Engineer: The target is ribosome-binding factor A from Aeriscardovia sp. The site is an acidic helical stretch with hydrophobic patches, plus nearby strands and a loop.

Target sequence: MGKSEVKEGRIADFIQRTVATAIERDLKDRALRGVTVTEARVTPDLHMAYVYWICPGGGRQEAEEALERAKGKLRSRVARGCGLRTAPSLDFRYDELQDRAMRIEEKIDEALREDEKMEEESSEKRFAGEENPYRDA

Starting nanobody: QVQLVESGGGLVQAGGSLRLSCTASGRTFDKLNFAWFRQAPGKEREFLATVVRRGDKTYYMDSVKGRFTISRDKGKNTVYLQMDSLKPEDTAVYYCTAREHGGNQKRYWGQGTQVTVSS

Computed backbone of the complex, before any changes:
Amino acid sequence: MGKSEVKEGRIADFIQRTVATAIERDLKDRALRGVTVTEARVTPDLHMAYVYWICPGGGRQEAEEALERAKGKLRSRVARGCGLRTAPSLDFRYDELQDRAMRIEEKIDEALREDEKMEEESSEKRFAGEENPYRDA
Amino acid sequence: QVQLVESGGGLVQAGGSLRLSCTASGRTFDKLNFAWFRQAPGKEREFLATVVRRGDKTYYMDSVKGRFTISRDKGKNTVYLQMDSLKPEDTAVYYCTAREHGGNQKRYWGQGTQVTVSS
């Protein structure tokens, strides 16, 4: 009972890391460059793995097609280390929840970055037009 | 890299309040964007609210807007979720998360804290 759930968790973690690493380092398809793997889950029978992903920079449709083209290679990478006689089939699902959360965060963060730029420019003008606060003290 | 520890969960009656805390370590607190998620049993995870790294800008999903307040205390490296007017449908595991600002940065998750709202 508890051992089965621990095994599912370990396999899901392994799948997530393996797929993410392969996309980042091993696969050459440029359409995969913007893909971030956010989570993996496996079914209790270990036949299927759902691999969740986002594509923050755009190109979601191209990335989805590229993931499908790479599915067999990614499954083979998983098979090498998952410890099962038959590796789970991979089903790639776009992570709408985390995509939405991240887009909200980035919109706010971008506005703050613009404010930081304005503050830096004002500070530079201020020192050019005012006495240096570090004068002989 | 970033470690997040939630606390403040528990059992509360409908209409009551709870304040969740999330203590962050391992990275500069000021450079992290924090967000709260939750997941009820048998349901999909839900994004609730975020506070941007300097603490001045927040955003809330409609389901919690007006009832929940996210805030942060830099001096304690802590993010809070004040939850008021709690309903039984707010029963869930609540997750604190953090992400460094910028596009593809990894989201770090706490272990979660259980909130149970009884009628």

Analyst: All structures and binding outcomes here are computed, not measured. Numbering is sequential along each chain, without an antibody scheme. Each candidate alters the template, the best binder so far.

Engineer: Binder Gly102 has no steady contact, while Arg107 bonds to target Gln98 and Glu105. Does G102K with R107Y reduce affinity?

Analyst: Yes, predicted affinity decreases. Lys102 finds no partner, and Tyr107 trades the Glu105 salt bridge for contact with target Thr38 and Ile54. Either change could be responsible.

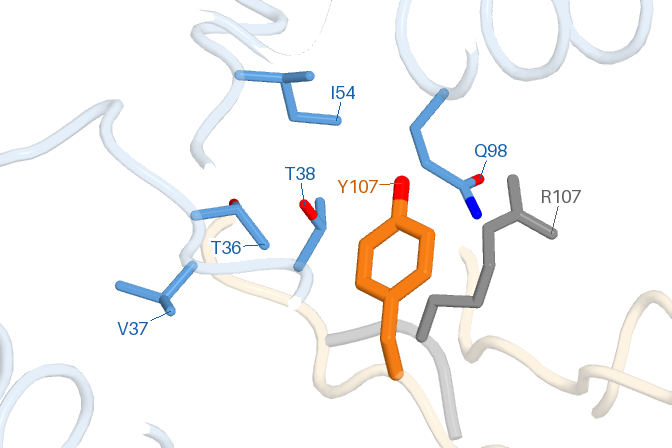
R107Y near target Thr38, Ile54 and Gln98, with the old binder overlaid on the new pose (old side chain gray, new orange, target blue). Each close-up shows one of several predicted models, with close polar atoms joined by dashes; the description keeps to bonds found in a majority of the models.

Engineer: Binder Arg53 forms salt bridges with target Asp109 and Glu116. What's the likely effect of R53E with R107H?

Analyst: Likely a loss in binding. No reliable pose emerges, though glutamate may be repelled by those acids.

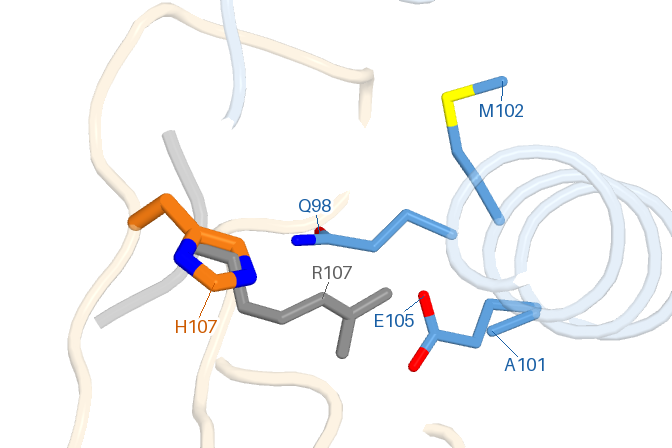
R107H laid onto the earlier pose, near target Gln98 and Glu105.

Engineer: Is R107V alone, replacing the arginine bonded to target Gln98 and Glu105, a downgrade?

Analyst: No, a predicted upgrade, and the new template. Val107 rests against target Thr38 and Gln98, while binder Thr50 gains a hydrogen bond to Glu105, perhaps offsetting the lost salt bridge.

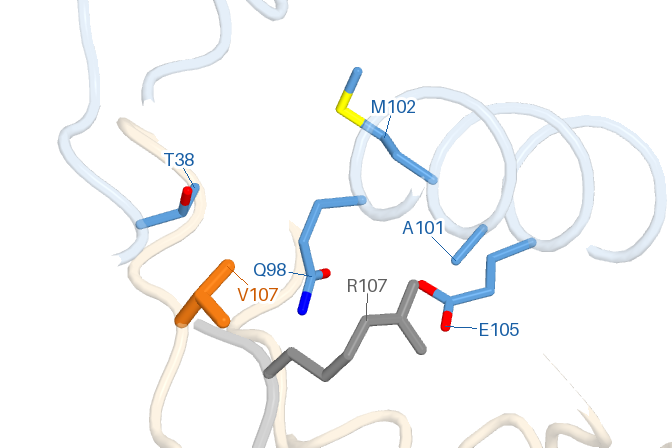
R107V near target Thr38, Gln98 and Glu105.

Engineer: Does V107H, at that contact with target Thr38 and Gln98, reduce affinity?

Analyst: Yes, predicted affinity falls sharply. The pose is too uncertain to show why.

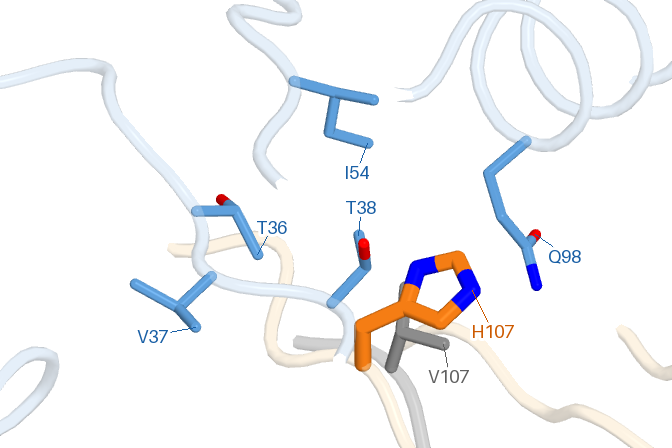
V107H near target Thr38, Ile54 and Gln98.

Engineer: Binder Gln105 lies against target Pro56 and Met102. What's the likely effect of Q105G with V107R?

Analyst: Likely a large gain in binding, and this becomes the template. Gly105 only grazes the target, and Arg107 again pairs with target Glu105. Only Q105G separates this candidate from the start, so glycine earns the credit, perhaps by relieving crowding or letting CDR3 bend.

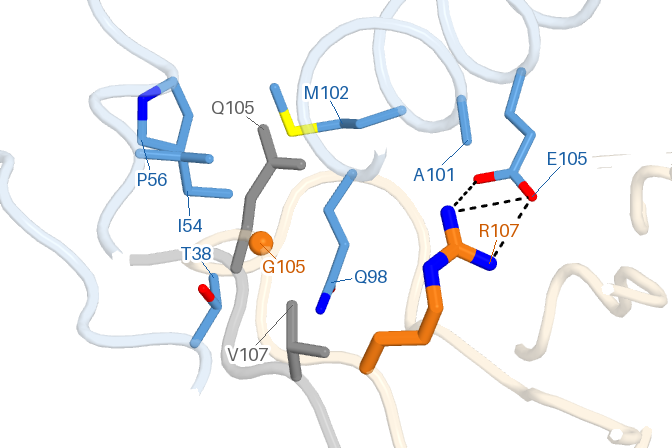
Q105G and V107R near target Pro56, Gln98, Met102 and Glu105.

Engineer: Binder Gly102 brushes target Glu106, and Asn104 has a backbone hydrogen bond with target Thr36. Is G102R with N104A a downgrade?

Analyst: Yes, a large predicted downgrade. Arg102 has no stable partner and Ala104 loses the bond. Glycine and asparagine both suit tight turns, so the loop's shape may suffer.

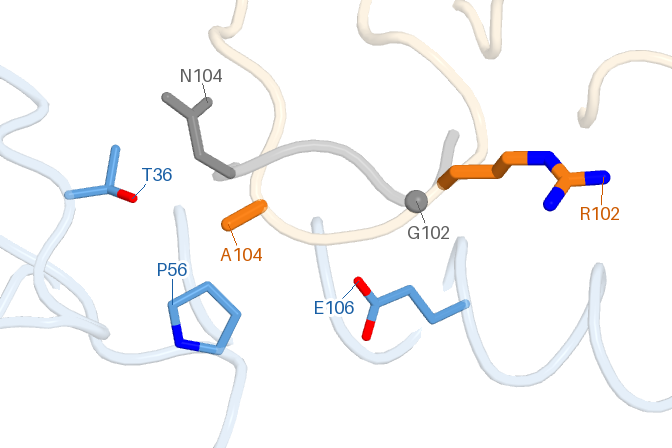
N104A and G102R near target Thr36, Pro56 and Glu106.

Engineer: Binder Val52 touches target Glu105 and Ile108, and Arg107 pairs with Glu105. Does V52I with R107Y reduce affinity?

Analyst: Yes, modelled affinity drops steeply. The pose shifts, with Ile52 reaching target Asp109 and Tyr107 lying against the strands. Salt bridges from binder positions 107 and 99 disappear, which may outweigh the added packing.

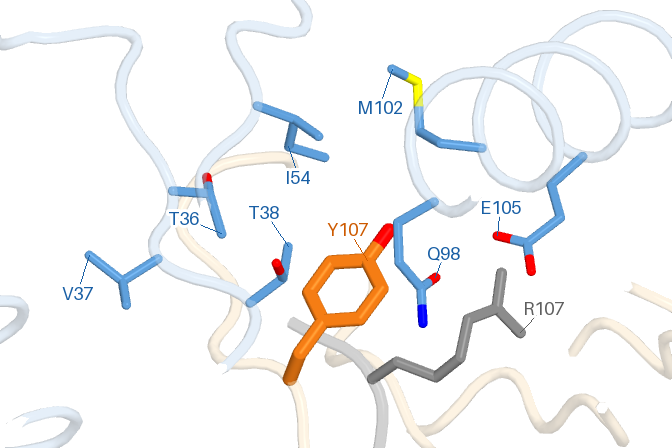
R107Y near target Thr36, Thr38, Ile54 and Gln98.

Engineer: Binder Asn33 grazes target Glu105, and Tyr59 covers target Ile104 and Ile108. What should N33D with Y59D do?

Analyst: Likely a large loss in binding. Asp33 has no steady contact, and Asp59 keeps only Ile108. Lost hydrophobic cover and added negative charge near an acidic helix are both plausible causes.

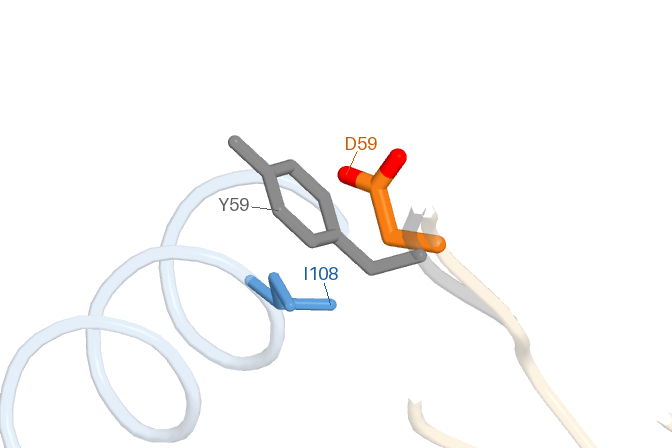
Y59D beside target Ile108, with the old binder overlaid on the new pose.

Engineer: Binder Ala35 just reaches target Glu105, and His101 hydrogen-bonds to target Glu106 and Asp109. Is A35N with H101Y a step down?

Analyst: Yes, a predicted downgrade. Asn35 bonds to Glu105 and Tyr101 to target Arg113, but these may not repay the hydrogen bonds lost from binder His101 and Thr50.

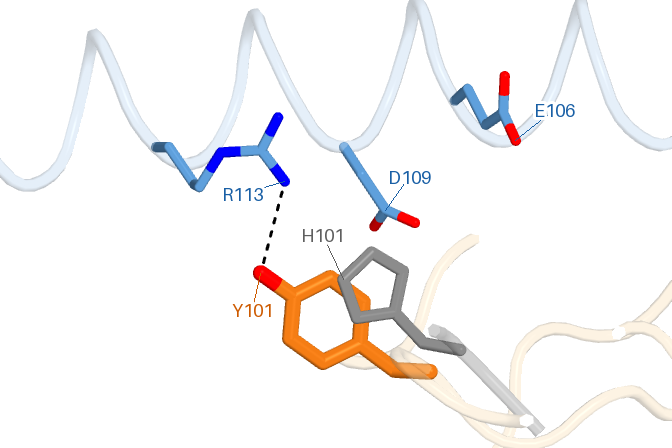
H101Y near target Glu106, Asp109 and Arg113.

Engineer: Binder Asn33 skims target Glu105, and Arg53 pairs with target Asp109. Does N33S with R53L reduce affinity?

Analyst: No, predicted affinity increases, and both changes enter the template. Ser33 settles against Glu105, while Leu53 has no lasting contact. The smaller serine may fit better, but neither change is isolated.

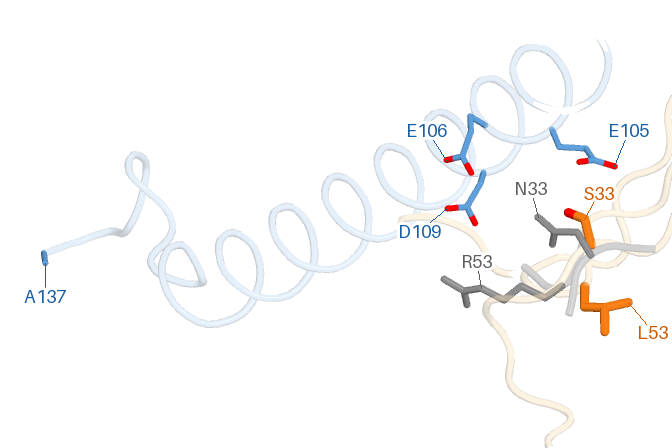
N33S and R53L near target Glu105, Glu106 and Asp109.

Engineer: Binder Arg54 forms salt bridges with target Asp109 and Glu116, and Lys57 touches target Ile108. What's the likely effect of R54Y with K57F?

Analyst: Likely a large loss in binding. Both rings touch target Leu112, probably poor compensation for the missing salt bridges.

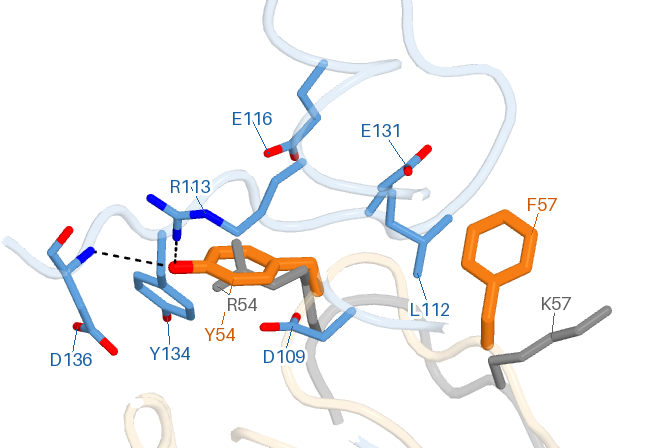
R54Y and K57F near target Asp109, Leu112 and Glu116.

Engineer: Is R54Y alone, at those same contacts, a downgrade?

Analyst: Yes, a large one in the predictions. Tyr54 lies along the helix and hydrogen-bonds with target Asp109 and Glu116, which suggests that contact cannot replace positive charge here.

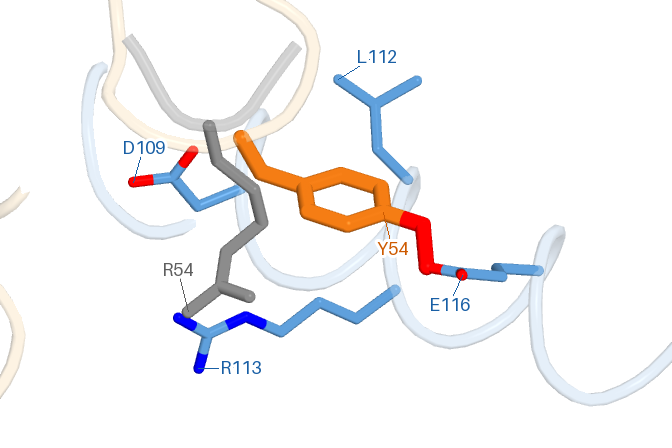
R54Y near target Asp109, Leu112, Arg113 and Glu116.

Engineer: Binder His101 touches target Glu105 and Asp109 and hydrogen-bonds to Glu106. Does H101Y alone reduce affinity?

Analyst: Yes, computed affinity decreases. Tyr101 keeps only Asp109, so the compact histidine probably fits these acids better.

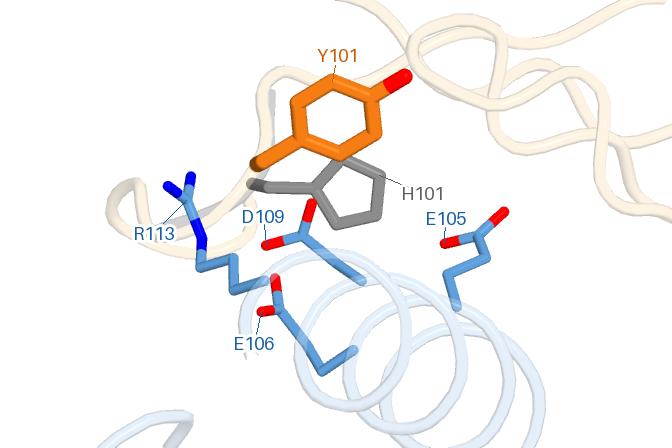
H101Y near target Glu105, Glu106 and Asp109.

Engineer: Binder Thr50 hydrogen-bonds to target Glu105, and the Gly102 backbone to target Glu106. What should T50I with G102N do?

Analyst: Likely a large loss in binding. Ile50 adds contact with target Ala101 and Ile104, but Asn102 finds no partner. Both hydrogen bonds vanish, and either loss could matter.

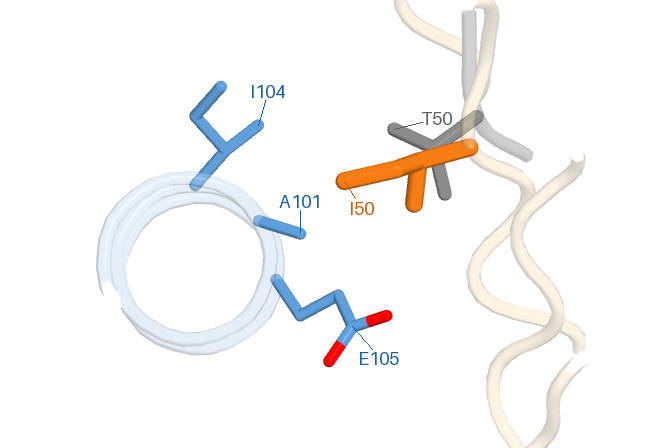
T50I near target Ala101, Ile104 and Glu105.

Engineer: Binder Arg54 pairs with target Asp109 and Glu116, and Arg99 with target Glu105 and Glu106. Is R54K with R99A a downgrade?

Analyst: Yes, a large predicted downgrade. Lys54 holds only Glu116, and Ala99 scarcely reaches Glu105. Reduced charge pairing is the likely cause.

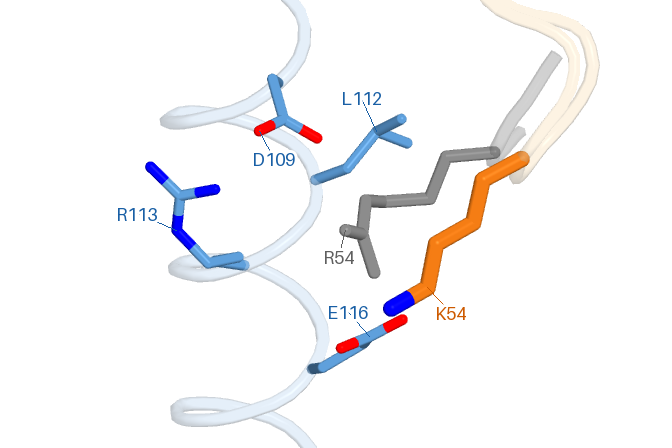
R54K near target Asp109 and Glu116.

Engineer: Binder Gly55 brushes target Leu112, and Arg107 pairs with target Glu105. Does G55M with R107Q reduce affinity?

Analyst: Yes, predicted affinity falls greatly. Without a dependable pose, contacts cannot explain it.

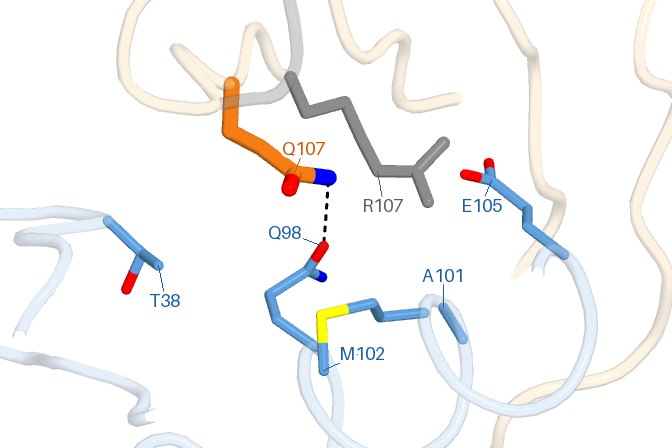
R107Q near target Gln98 and Glu105.

Engineer: Binder His101 and Gly102 both bond to target Glu106. What's the likely effect of H101R with G102R?

Analyst: Likely a loss in binding. Arg101 pairs with target Asp109, but binder Arg54 loses that bridge. Both new arginines also approach target Arg113, which may repel them.

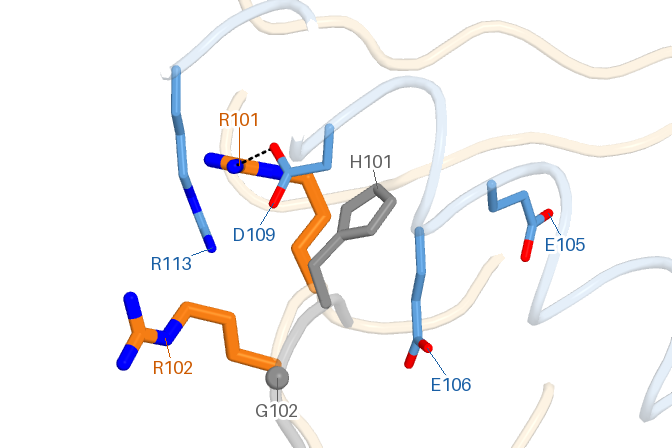
H101R and G102R near target Glu106, Asp109 and Arg113.

Engineer: Binder Val52 meets target Ile108 and Asp109, and His101 bonds to target Glu106. Is V52L with H101Y a downgrade?

Analyst: Yes, a predicted downgrade. Leu52 adds contact with target Glu105, while Tyr101 only skims Asp109. H101Y also loses alone, so leucine need not be the cause.

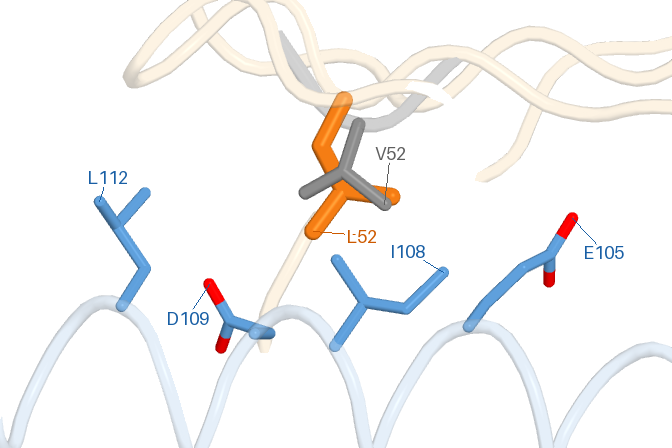
V52L near target Glu105, Ile108 and Asp109.

Engineer: Which candidate is best overall?

Analyst: The one carrying N33S, R53L and Q105G. Its interface is confidently modelled, and it is predicted to bind far better than the start.

Final sequence: QVQLVESGGGLVQAGGSLRLSCTASGRTFDKLSFAWFRQAPGKEREFLATVVLRGDKTYYMDSVKGRFTISRDKGKNTVYLQMDSLKPEDTAVYYCTAREHGGNGKRYWGQGTQVTVSS

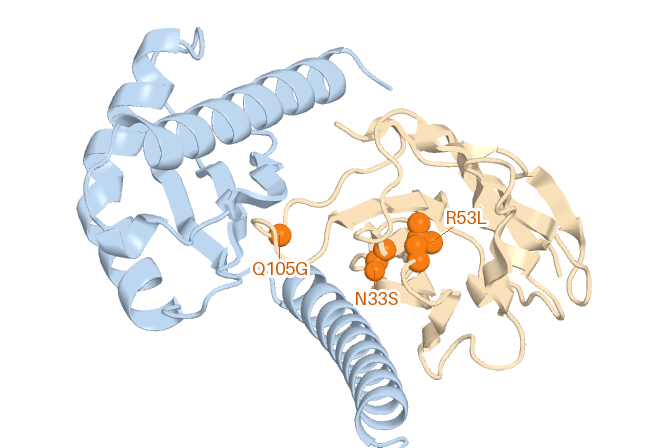
The final complex, with the target pale blue, the binder pale orange and side chains differing from the start as orange spheres.

Engineer: What does this target want from a binder?

Analyst: The predictions favor well-placed positive charge along the acidic helix: binder Arg54 against target Asp109 and Glu116, and Arg99 against Glu105 and Glu106. Binder Arg107 also pairs with Glu105, although valine does better there when the binder has Gln105. Compact polar residues, binder Ser33, Thr50 and His101, fit around the helix's acids.

The modelled hydrophobic contact comes from binder Phe37, Phe47, Val52 and Tyr59, covering target Leu97, Ala101, Ile104 and Ile108. At the strands, binder Arg45 pairs with target Glu39, and Asn104 bonds with target Thr36. In CDR3, glycine is favored at 105 and possibly at 102, which is only replaced alongside other changes.

The predictions disfavor tyrosine at binder positions 54 and 101 and histidine at 107. Less certainly, since the changes come in pairs, they also disfavor tyrosine at 107, acids facing the helix and extra arginines near target Arg113.